Nanobody variants against a DUF192 domain-containing protein

The target is a DUF192 domain-containing protein, with the sequence: MTLTRRQLLKTSLGVSLAASLPLPLLSAWAAENSQATTLPLAIHSREGPHRLDVEVAETTAQRQRGLMGREHLPETRGMLFRFESEQPAGNAFWMYRTLIPLDIAYIDGEGRIVAINTMQPCESEAPRECPTYPAGTAYYSALEVNAGYFAERGIQVGDCVSVPALAGFCRPE

The starting nanobody, numbered sequentially along its chain, is: QVQLVESGGALVQPGGSLRLSCAASGFTISGSYMRWYRQAPGKEREWVAGMSGSGSFTSYEDSVKGRFTISRDDARNTVYLQMNSLKPEDTAVYYCNVFKKRNYWGQGTQVTVSS

The predicted pose of the binder on its target:
């Protein structure tokens, strides 16, 4: 079974989670469709740490929306997709309604990058016409950034990702 | 090999207009996500505008929306940035960008807006 960012017919709405961070550190709005907050994230490569501020997609609705409709993503911003359970190797991301080219890193339960893909925008109105980009190995989370980000910084499979606020990632020491 | 060459930068007075060109070679701009960036002295490069590969979608940074227009001519393999109502804060080196397995940049064209 392949799981992707494919849109379920509609976000069923529900009330989205408010941002979990306390007000003094990051402003969290109680607005409907709670906006994801950003968390600091670092990728540790041979060339040193590479810091990002990431939005976190943890609910089904947040993961399905992903970066759809974004006209621009700042170079030090990304989106971290988290899942409740290990995702099989065949579960893939896609670029349906995603307007900008992106890189994706698939991350295992210990915070190691296990696969990297570069993904092109898909402008088709027919979801079946959008290619998918599978991990090819099991993973627990995925990180999307601007296309070219990983190669330009020498980030490779095996590199360690730390997210101090979350479990299941590499520790800074 | 992929090459981008920007031209059309000049000195203009506030309120003036310029049209920048980005001549592409080594690939076809049709089907490519083309972008304009700019970099003012002492600042980081910032995104200005983008056009989807089909040309059906264009997007702009908030401070230029309504004043700048990205367009292209597929027959000439050239992307344009029409800049109207120019302000001193638009002063920068303007770069064209494409991603084809890696990011490619031109050498830039200088736009200076001063009274």
């Amino acid at each position: 079974m392949t799981l992707t960012r494919r849109q379920l017919l509609k976000t069923s709405l529900g009330v989205s989670l408010a941002a979990s961070l306390p007000l003094p550190l990051l402003s969290a709005w109680a607005a409907e469709n709670s906006q994801a907050t950003t968390l600091p994230l670092a990728i540790h490569s041979r060339e040193g740490p590479h810091r990002l501020d990431v939005e976190v997609a943890e609910t089904t609705a947040q993961r399905q929306r992903g970066l759809m409709g974004r006209e621009h993503l700042p170079e030090t911003r990304g989106m971290l997709f988290r899942f409740e359970s290990e995702q099989p190797a065949g579960n893939a991301f896609w670029m349906y309604r995603t307007l900008i080219p992106l890189d994706i890193a698939y991350i295992d339960g210990e915070g190691r990058i296990v696969a990297i893909n570069t993904m092109q925008p898909c402008e088709s109105e027919a979801p079946r016409e959008c290619p998918t980009y599978p991990a090819g190995t099991a993973y627990y989370s995925a990180l999307e950034v601007n296309a070219g980000y990983f190669a330009e910084r020498g980030i490779q499979v095996g590199d360690c990702v730390s997210v101090p606020a979350l479990a299941g990632f590499c520790r800074p020491e | 090999q992929v090459q981008l060459v920007e031209s059309g930068g000049a000195l203009v007075q506030p309120g003036g207009s310029l049209r920048l060109s980005c001549a592409a070679s080594g690939f076809t701009i049709s089907g490519s996500y083309m972008r304009w960036y700019r970099q003012a002295p002492g600042k980081e490069r910032e995104w200005v505008a983008g056009m989807s590969g089909s040309g059906s979608f264009t997007s702009y940074e908030d401070s230029v929306k309504g004043r700048f227009t990205i367009s292209r001519d597929d027959a000439r393999n050239t992307v344009y940035l029409q800049m109207n109502s120019l302000k001193p804060e638009d002063t920068a080196v303007y770069y064209c960008n494409v991603f084809k397995k890696r990011n490619y940049w031109g050498q830039g064209t200088q736009v200076t807006v001063s009274s």

All structures and binding effects described here come from computer predictions of the complex, not from measurements.

The first variant mutates the binder's Y to R at position 33 and R to K at position 35 in CDR1, and F to H at position 57 in CDR2, and is predicted to be harmful. It trades aromatic surface for polar groups, but neither it nor the starting design docks reliably, so the comparison is uncertain. The starting design remains the current lead.

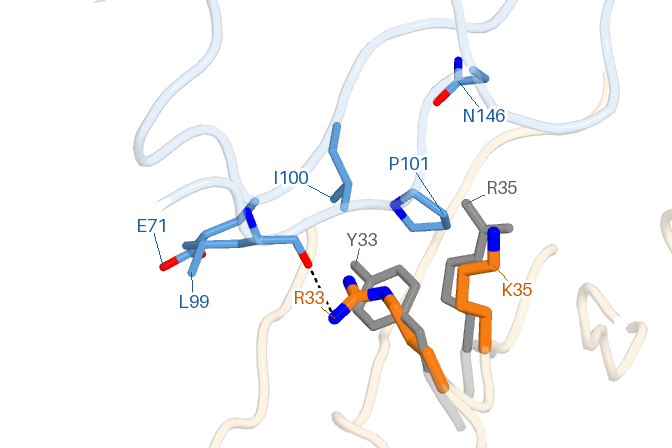
Y to R at position 33 and R to K at position 35, with old side chains in gray, new ones in orange, and target residues, including L99, P101 and N146, in blue. Dashes in these pictures mark polar contacts in a single prediction; only those that persist from model to model count as bonds in the text.

Mutating S to I at position 52 and G to K at position 55 is expected to reduce affinity. CDR2 gains a branched hydrophobic group and a positive charge, yet the binding mode stays unresolved, leaving the result tentative.

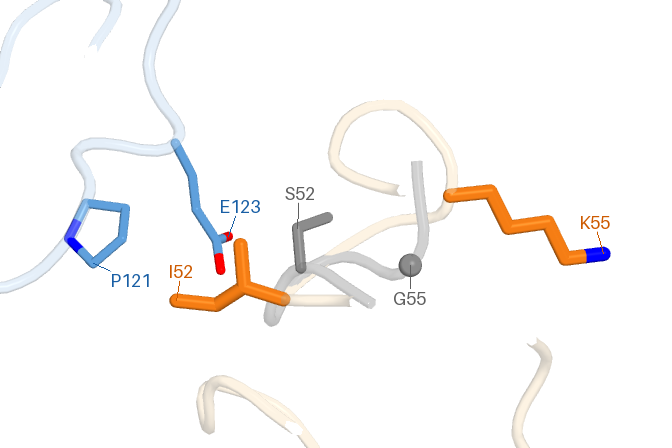
S to I at position 52 and G to K at position 55, with target P121 and E123.

The next variant has S to R at position 56, S to N at position 59 and, in CDR3, N to T at position 103. It is predicted to destabilize the complex, although these polar exchanges yield no trustworthy contacts to explain why.

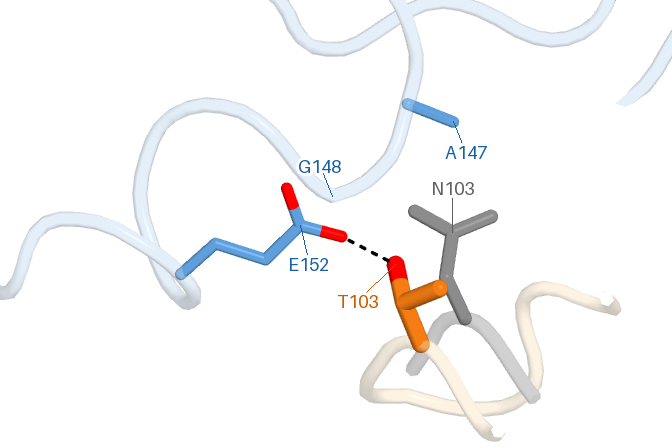
N to T at position 103, with target A147, G148 and E152.

F to Q at position 57, S to T at position 59 and F to V at position 99 are together predicted to be harmful. CDR2 and CDR3 each give up an aromatic ring, but with the placement still uncertain, no particular lost contact can be blamed.

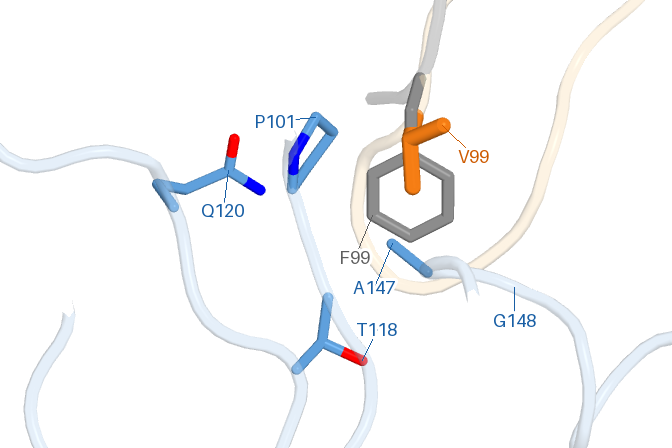
F to V at position 99, with target P101, T118 and A147.

Combining S to H at position 54, F to Y at position 57 and F to W at position 99 is expected to lower affinity. Every new side chain is larger and aromatic, and the added bulk brings no convincing pose.

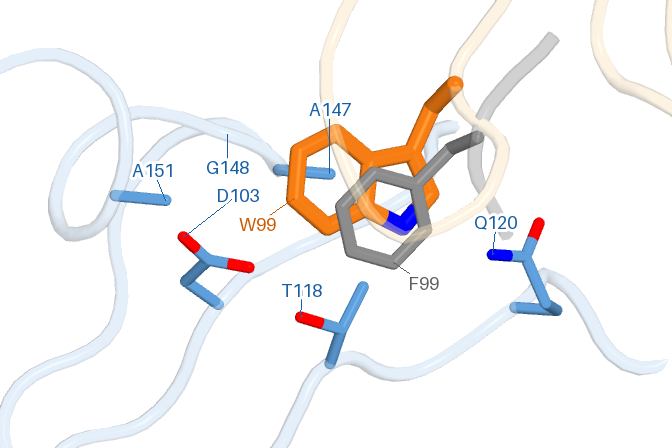
F to W at position 99, with target T118, Q120 and A147.

With F to Y at position 57, S to A at position 59 and N to W at position 103, the complex is predicted to be less stable. Positions 59 and 103 lose small hydrogen-bonding groups, though the model is too doubtful to show whether that matters.

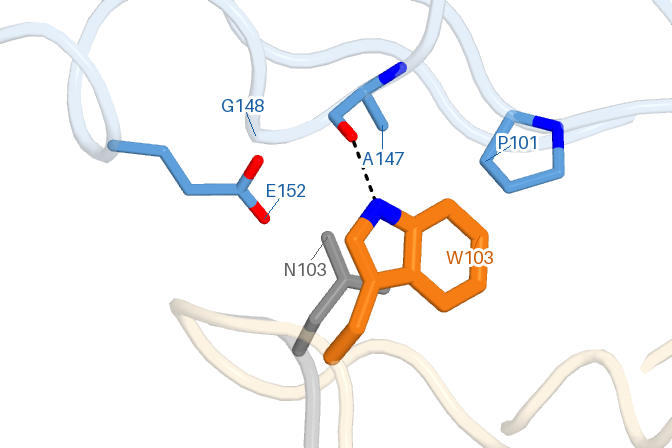
N to W at position 103, with target A147, G148 and E152.

S to T at position 54 with S to G at position 56 is predicted to be harmful. Adding a methyl group and removing a nearby side chain leaves CDR2 without a defined site on the target, so this result is also tentative.

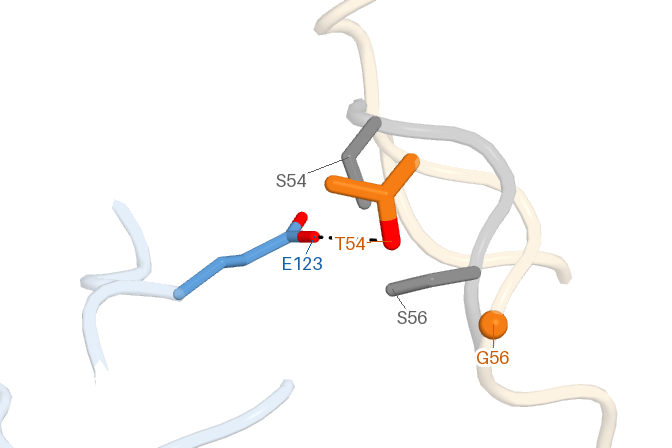
S to T at position 54 and S to G at position 56, with target E123.

Another variant joins S to I at position 52, G to K at position 55 and F to Y at position 57, and is expected to reduce affinity. As with this I52 and K55 pair earlier, no dependable interface emerges to give a reason. The starting design is still the current lead.

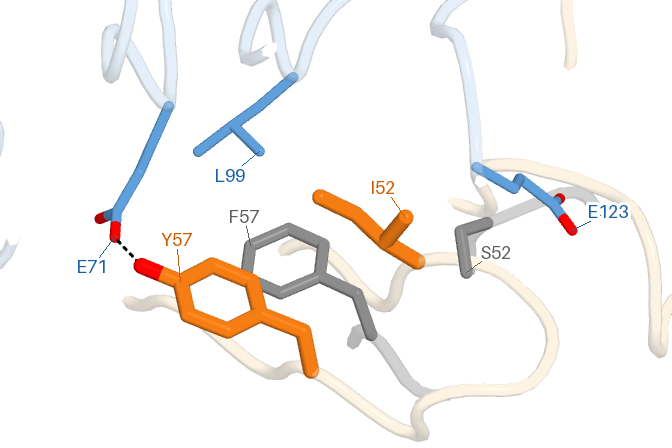
F to Y at position 57 and S to I at position 52, with target E71, L99 and E123.

I to V at position 29, M to A at position 34 and G to K at position 55 are predicted to stabilize the complex greatly. The nanobody now takes a well-defined pose, although none of the new residues contacts the target consistently. Positions 29 and 34 usually face into a nanobody's fold, so smaller side chains there may reshape CDR1 and act indirectly. K55 also appeared in variants that fared worse, which suggests that the combination matters. This variant becomes the current lead.

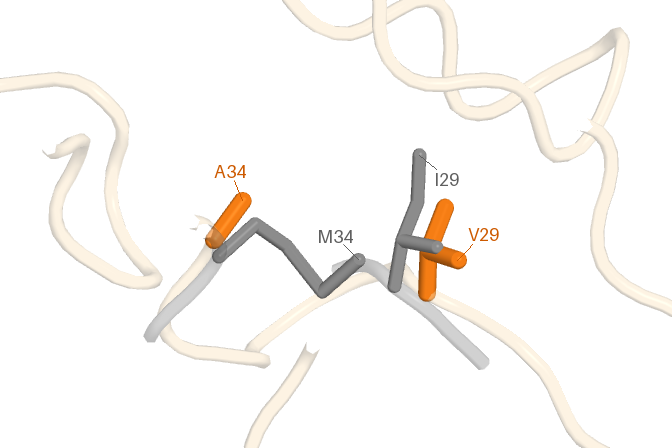
I to V at position 29 and M to A at position 34, with the old binder laid onto the new pose and no target residue close enough to draw.

On that background, S to I at position 52, S to T at position 54 and F to G at position 57 are expected to enhance affinity substantially. Before, the binder's S52, S54 and S56 hydrogen-bond to target E123, and its F57 rests on target L99. Those contacts go. The new I52 lies against target E71 and L99, T54 grazes L99, and G57 makes no consistent contact. Binder G53 gains a backbone-to-backbone hydrogen bond with target L99, binder Y33 shifts from target I100 to P121, and framework Y37 meets target E75.

A plausible reading is that isoleucine takes over the hydrophobic contact with the leucine, while removing the ring lets the CDR2 backbone approach. I52 and T54 each appeared in unfavorable variants of the starting design, so their value may depend on context. All three mutations pass into the current lead.

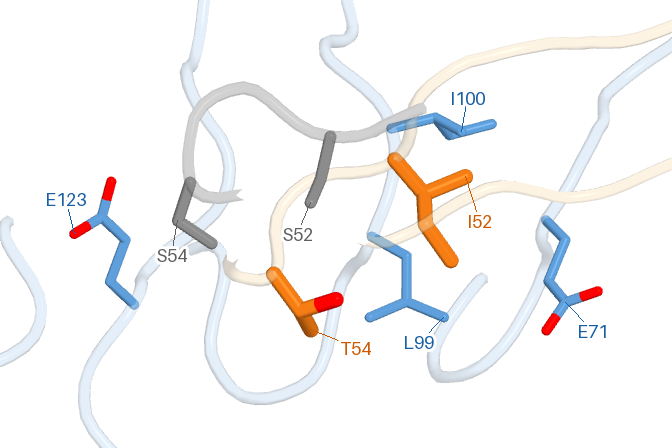
S to I at position 52 and S to T at position 54, with target E71, L99, I100 and E123.

Y to L at position 33 with F to Y at position 99 is predicted to be very harmful. In the current lead, binder Y33 sits against target P101 and P121, and binder F99 against target P101, T118 and A147. The variant no longer docks reliably. Aromatic faces pair well with proline rings, so leucine may be a poor substitute, or the new hydroxyl at position 99 may fit badly. The lead is unchanged.

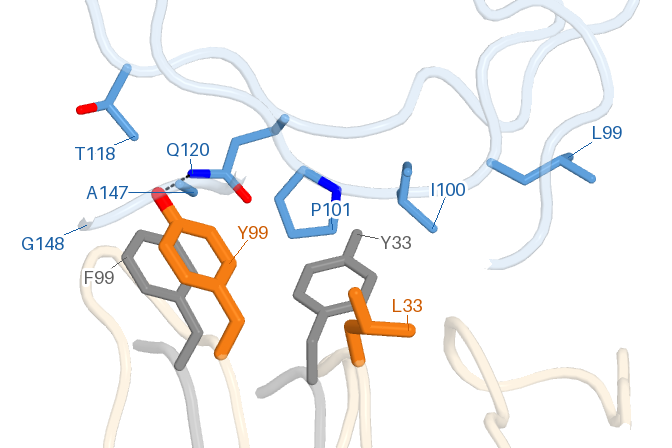
F to Y at position 99 and Y to L at position 33, with target P101, T118 and A147.

A large loss of affinity is expected from Y to F at position 33, G to Y at position 53 and F to E at position 99. The defined pose disappears. Position 33 keeps its ring, but a bulky side chain at 53 could obstruct the backbone bond to target L99, and glutamate brings charge to the largely nonpolar patch that binder F99 covered. The mutations are dropped.

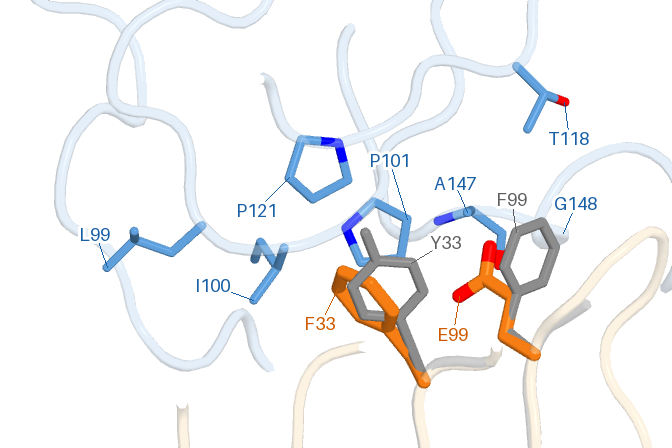
Y to F at position 33 and F to E at position 99, with the variant laid onto the earlier design's pose beside target P101, P121 and A147.

G to N at position 31 and S to G at position 56 are predicted to be helpful. Neither position touches the target consistently, before or after, but binder K55 now lies against target E123. Glycine at 56 may let the CDR2 turn settle closer to that acidic residue, though a contribution from N31 cannot be excluded. Both mutations join the current lead.

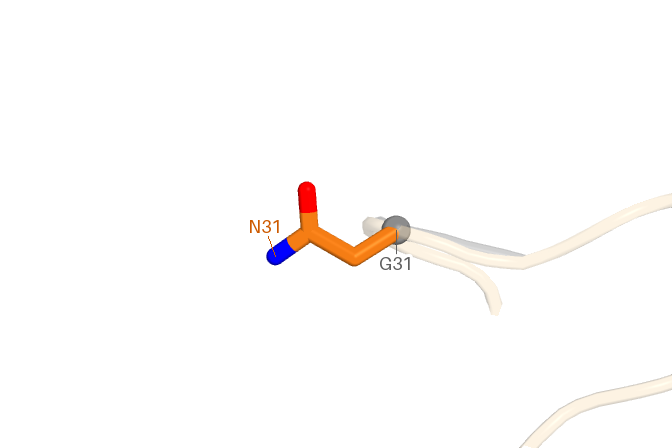
G to N at position 31, with no target residue close enough to draw.

Y to H at position 33, R to K at position 35 and I to L at position 52 are predicted to destabilize the complex strongly. The binder's K35 only brushes target N146, as R35 did, and L52 keeps the contacts of I52 with target E71 and L99. The smaller H33, however, meets target I100 and P101 and no longer reaches P121. Binder G53 loses its backbone bond to target L99. Binder T54 comes to rest against target E123, but loses its backbone bond to that residue and its contact with P121. Even conservative changes appear able to unseat CDR2, and the current lead stays.

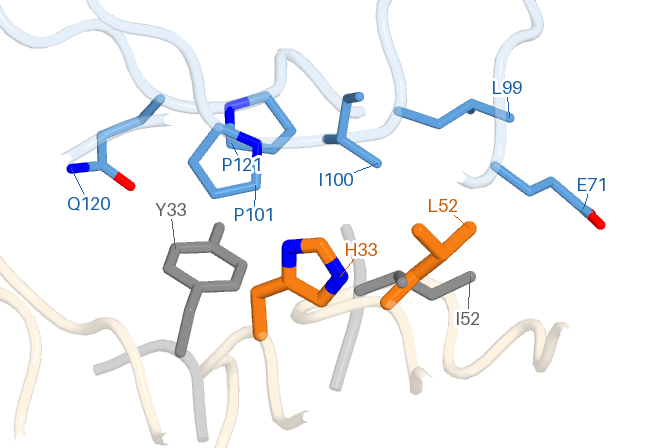
Y to H at position 33 and I to L at position 52, with target E71, L99, P101 and P121.

Mutating K to T at position 55 and F to R at position 99 is expected to reduce affinity sharply. In the current lead, binder K55 lies along target E123 and bonds to it through its own backbone, while binder F99 covers target P101, T118, A147 and G148. The variant has no credible pose. Threonine lacks lysine's reach and charge, and arginine probably suits the uncharged patch poorly. Neither is kept.

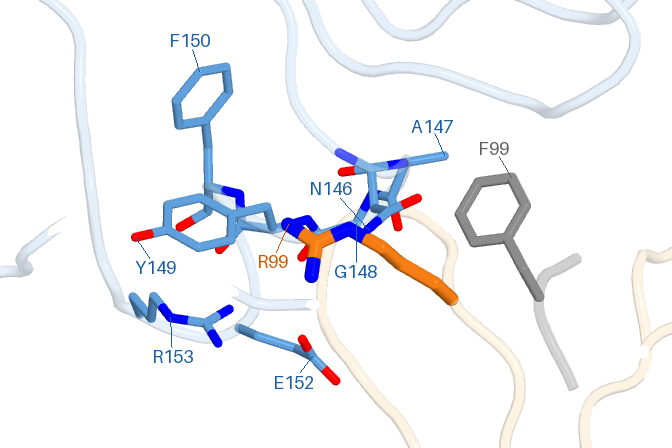
F to R at position 99, with the variant laid onto the earlier design's pose beside target A147, G148 and E152.

Y to L at position 33 and T to N at position 54 are together predicted to be highly harmful, and the docking again becomes unreliable. Binder Y33 and T54 both touched target P121, and T54 also hydrogen-bonded to target E123 through its backbone and hydroxyl. Asparagine can still hydrogen-bond but has a different reach and no methyl group, so the pair may weaken the hold on P121 from both sides. The current lead stands.

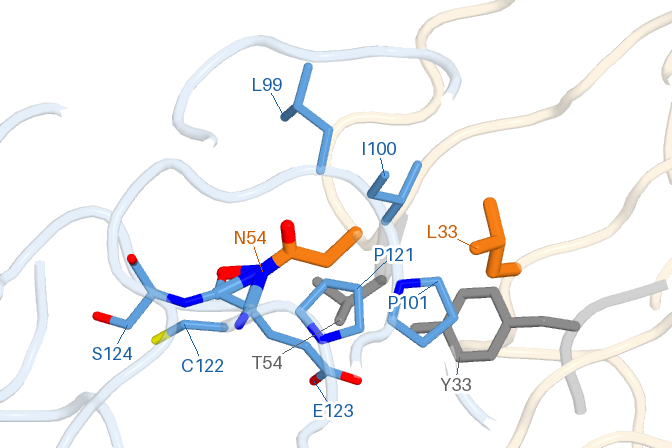
Y to L at position 33 and T to N at position 54, with target P101, P121 and E123.

With G to N at position 53, T to Y at position 54 and K to R at position 55, the complex is predicted to be far less stable. The binder's N53 loses the backbone bond to target L99 and only skims target E123. Its Y54 leans on E123 without threonine's hydrogen bonds or contact with target P121, and R55 makes no consistent contact despite keeping the charge. The enlarged turn probably cannot sit close enough, so the variant is set aside.

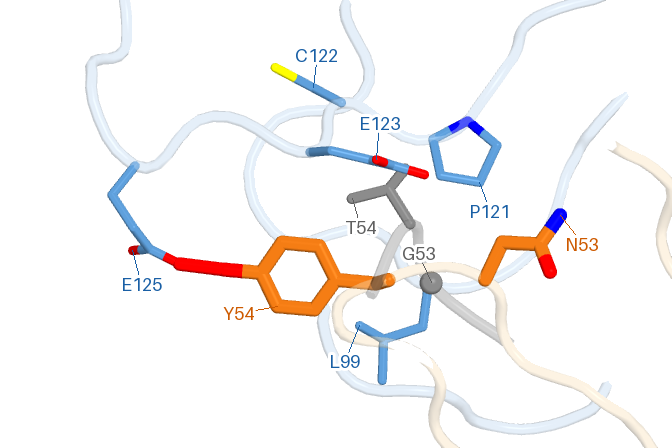
G to N at position 53 and T to Y at position 54, with target L99, P121 and E123.

The best design overall is the current lead, which carries the mutations to V29, N31, A34, I52, T54, K55, G56 and G57. It has a confidently modelled interface and is predicted to bind far more strongly than the starting design. Its sequence is: QVQLVESGGALVQPGGSLRLSCAASGFTVSNSYARWYRQAPGKEREWVAGMIGTKGGTSYEDSVKGRFTISRDDARNTVYLQMNSLKPEDTAVYYCNVFKKRNYWGQGTQVTVSS

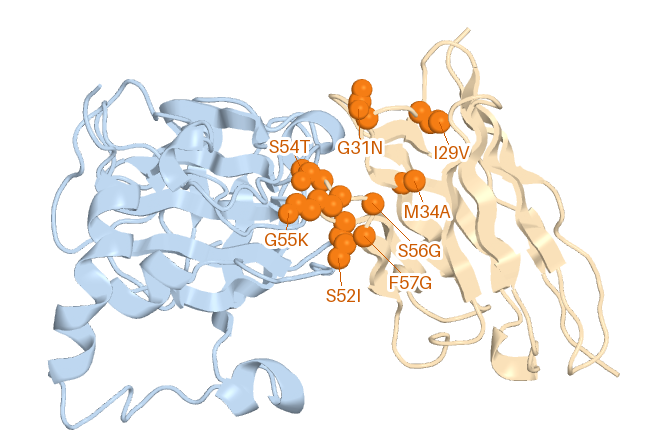
The whole final complex, with the target in pale blue, the binder in pale orange and the side chains that differ from the start as orange spheres.

For this target, the predictions favor aromatic side chains over the region around its P101, with binder Y33 spanning target P101 and P121, and binder F99 covering target P101, T118, A147 and G148. They also favor a compact CDR2. There, the binder has a branched hydrophobic I52 against target E71 and L99, G53 pairing its backbone with L99, and a small hydroxyl-bearing T54 and long basic K55 at target E123, followed by glycines at 56 and 57. Small residues at binder positions 29 and 34 may support this pose indirectly.

Polar groups meet the target's other glutamates in the model. Binder S59 hydrogen-bonds to target E71, and binder N103 and W105 to target E152, with N103 also bonding to the backbone of target A147. The framework contributes as well, with R45 forming a salt bridge to target E75, Y37 resting against the same residue, and W47 against target H72.

The predictions argue against smaller side chains at binder position 33, charged or more polar ones at 99, and added bulk at 53 and 54. Because every variant changes several residues together, these preferences are inferences from combinations and are not established for any single position.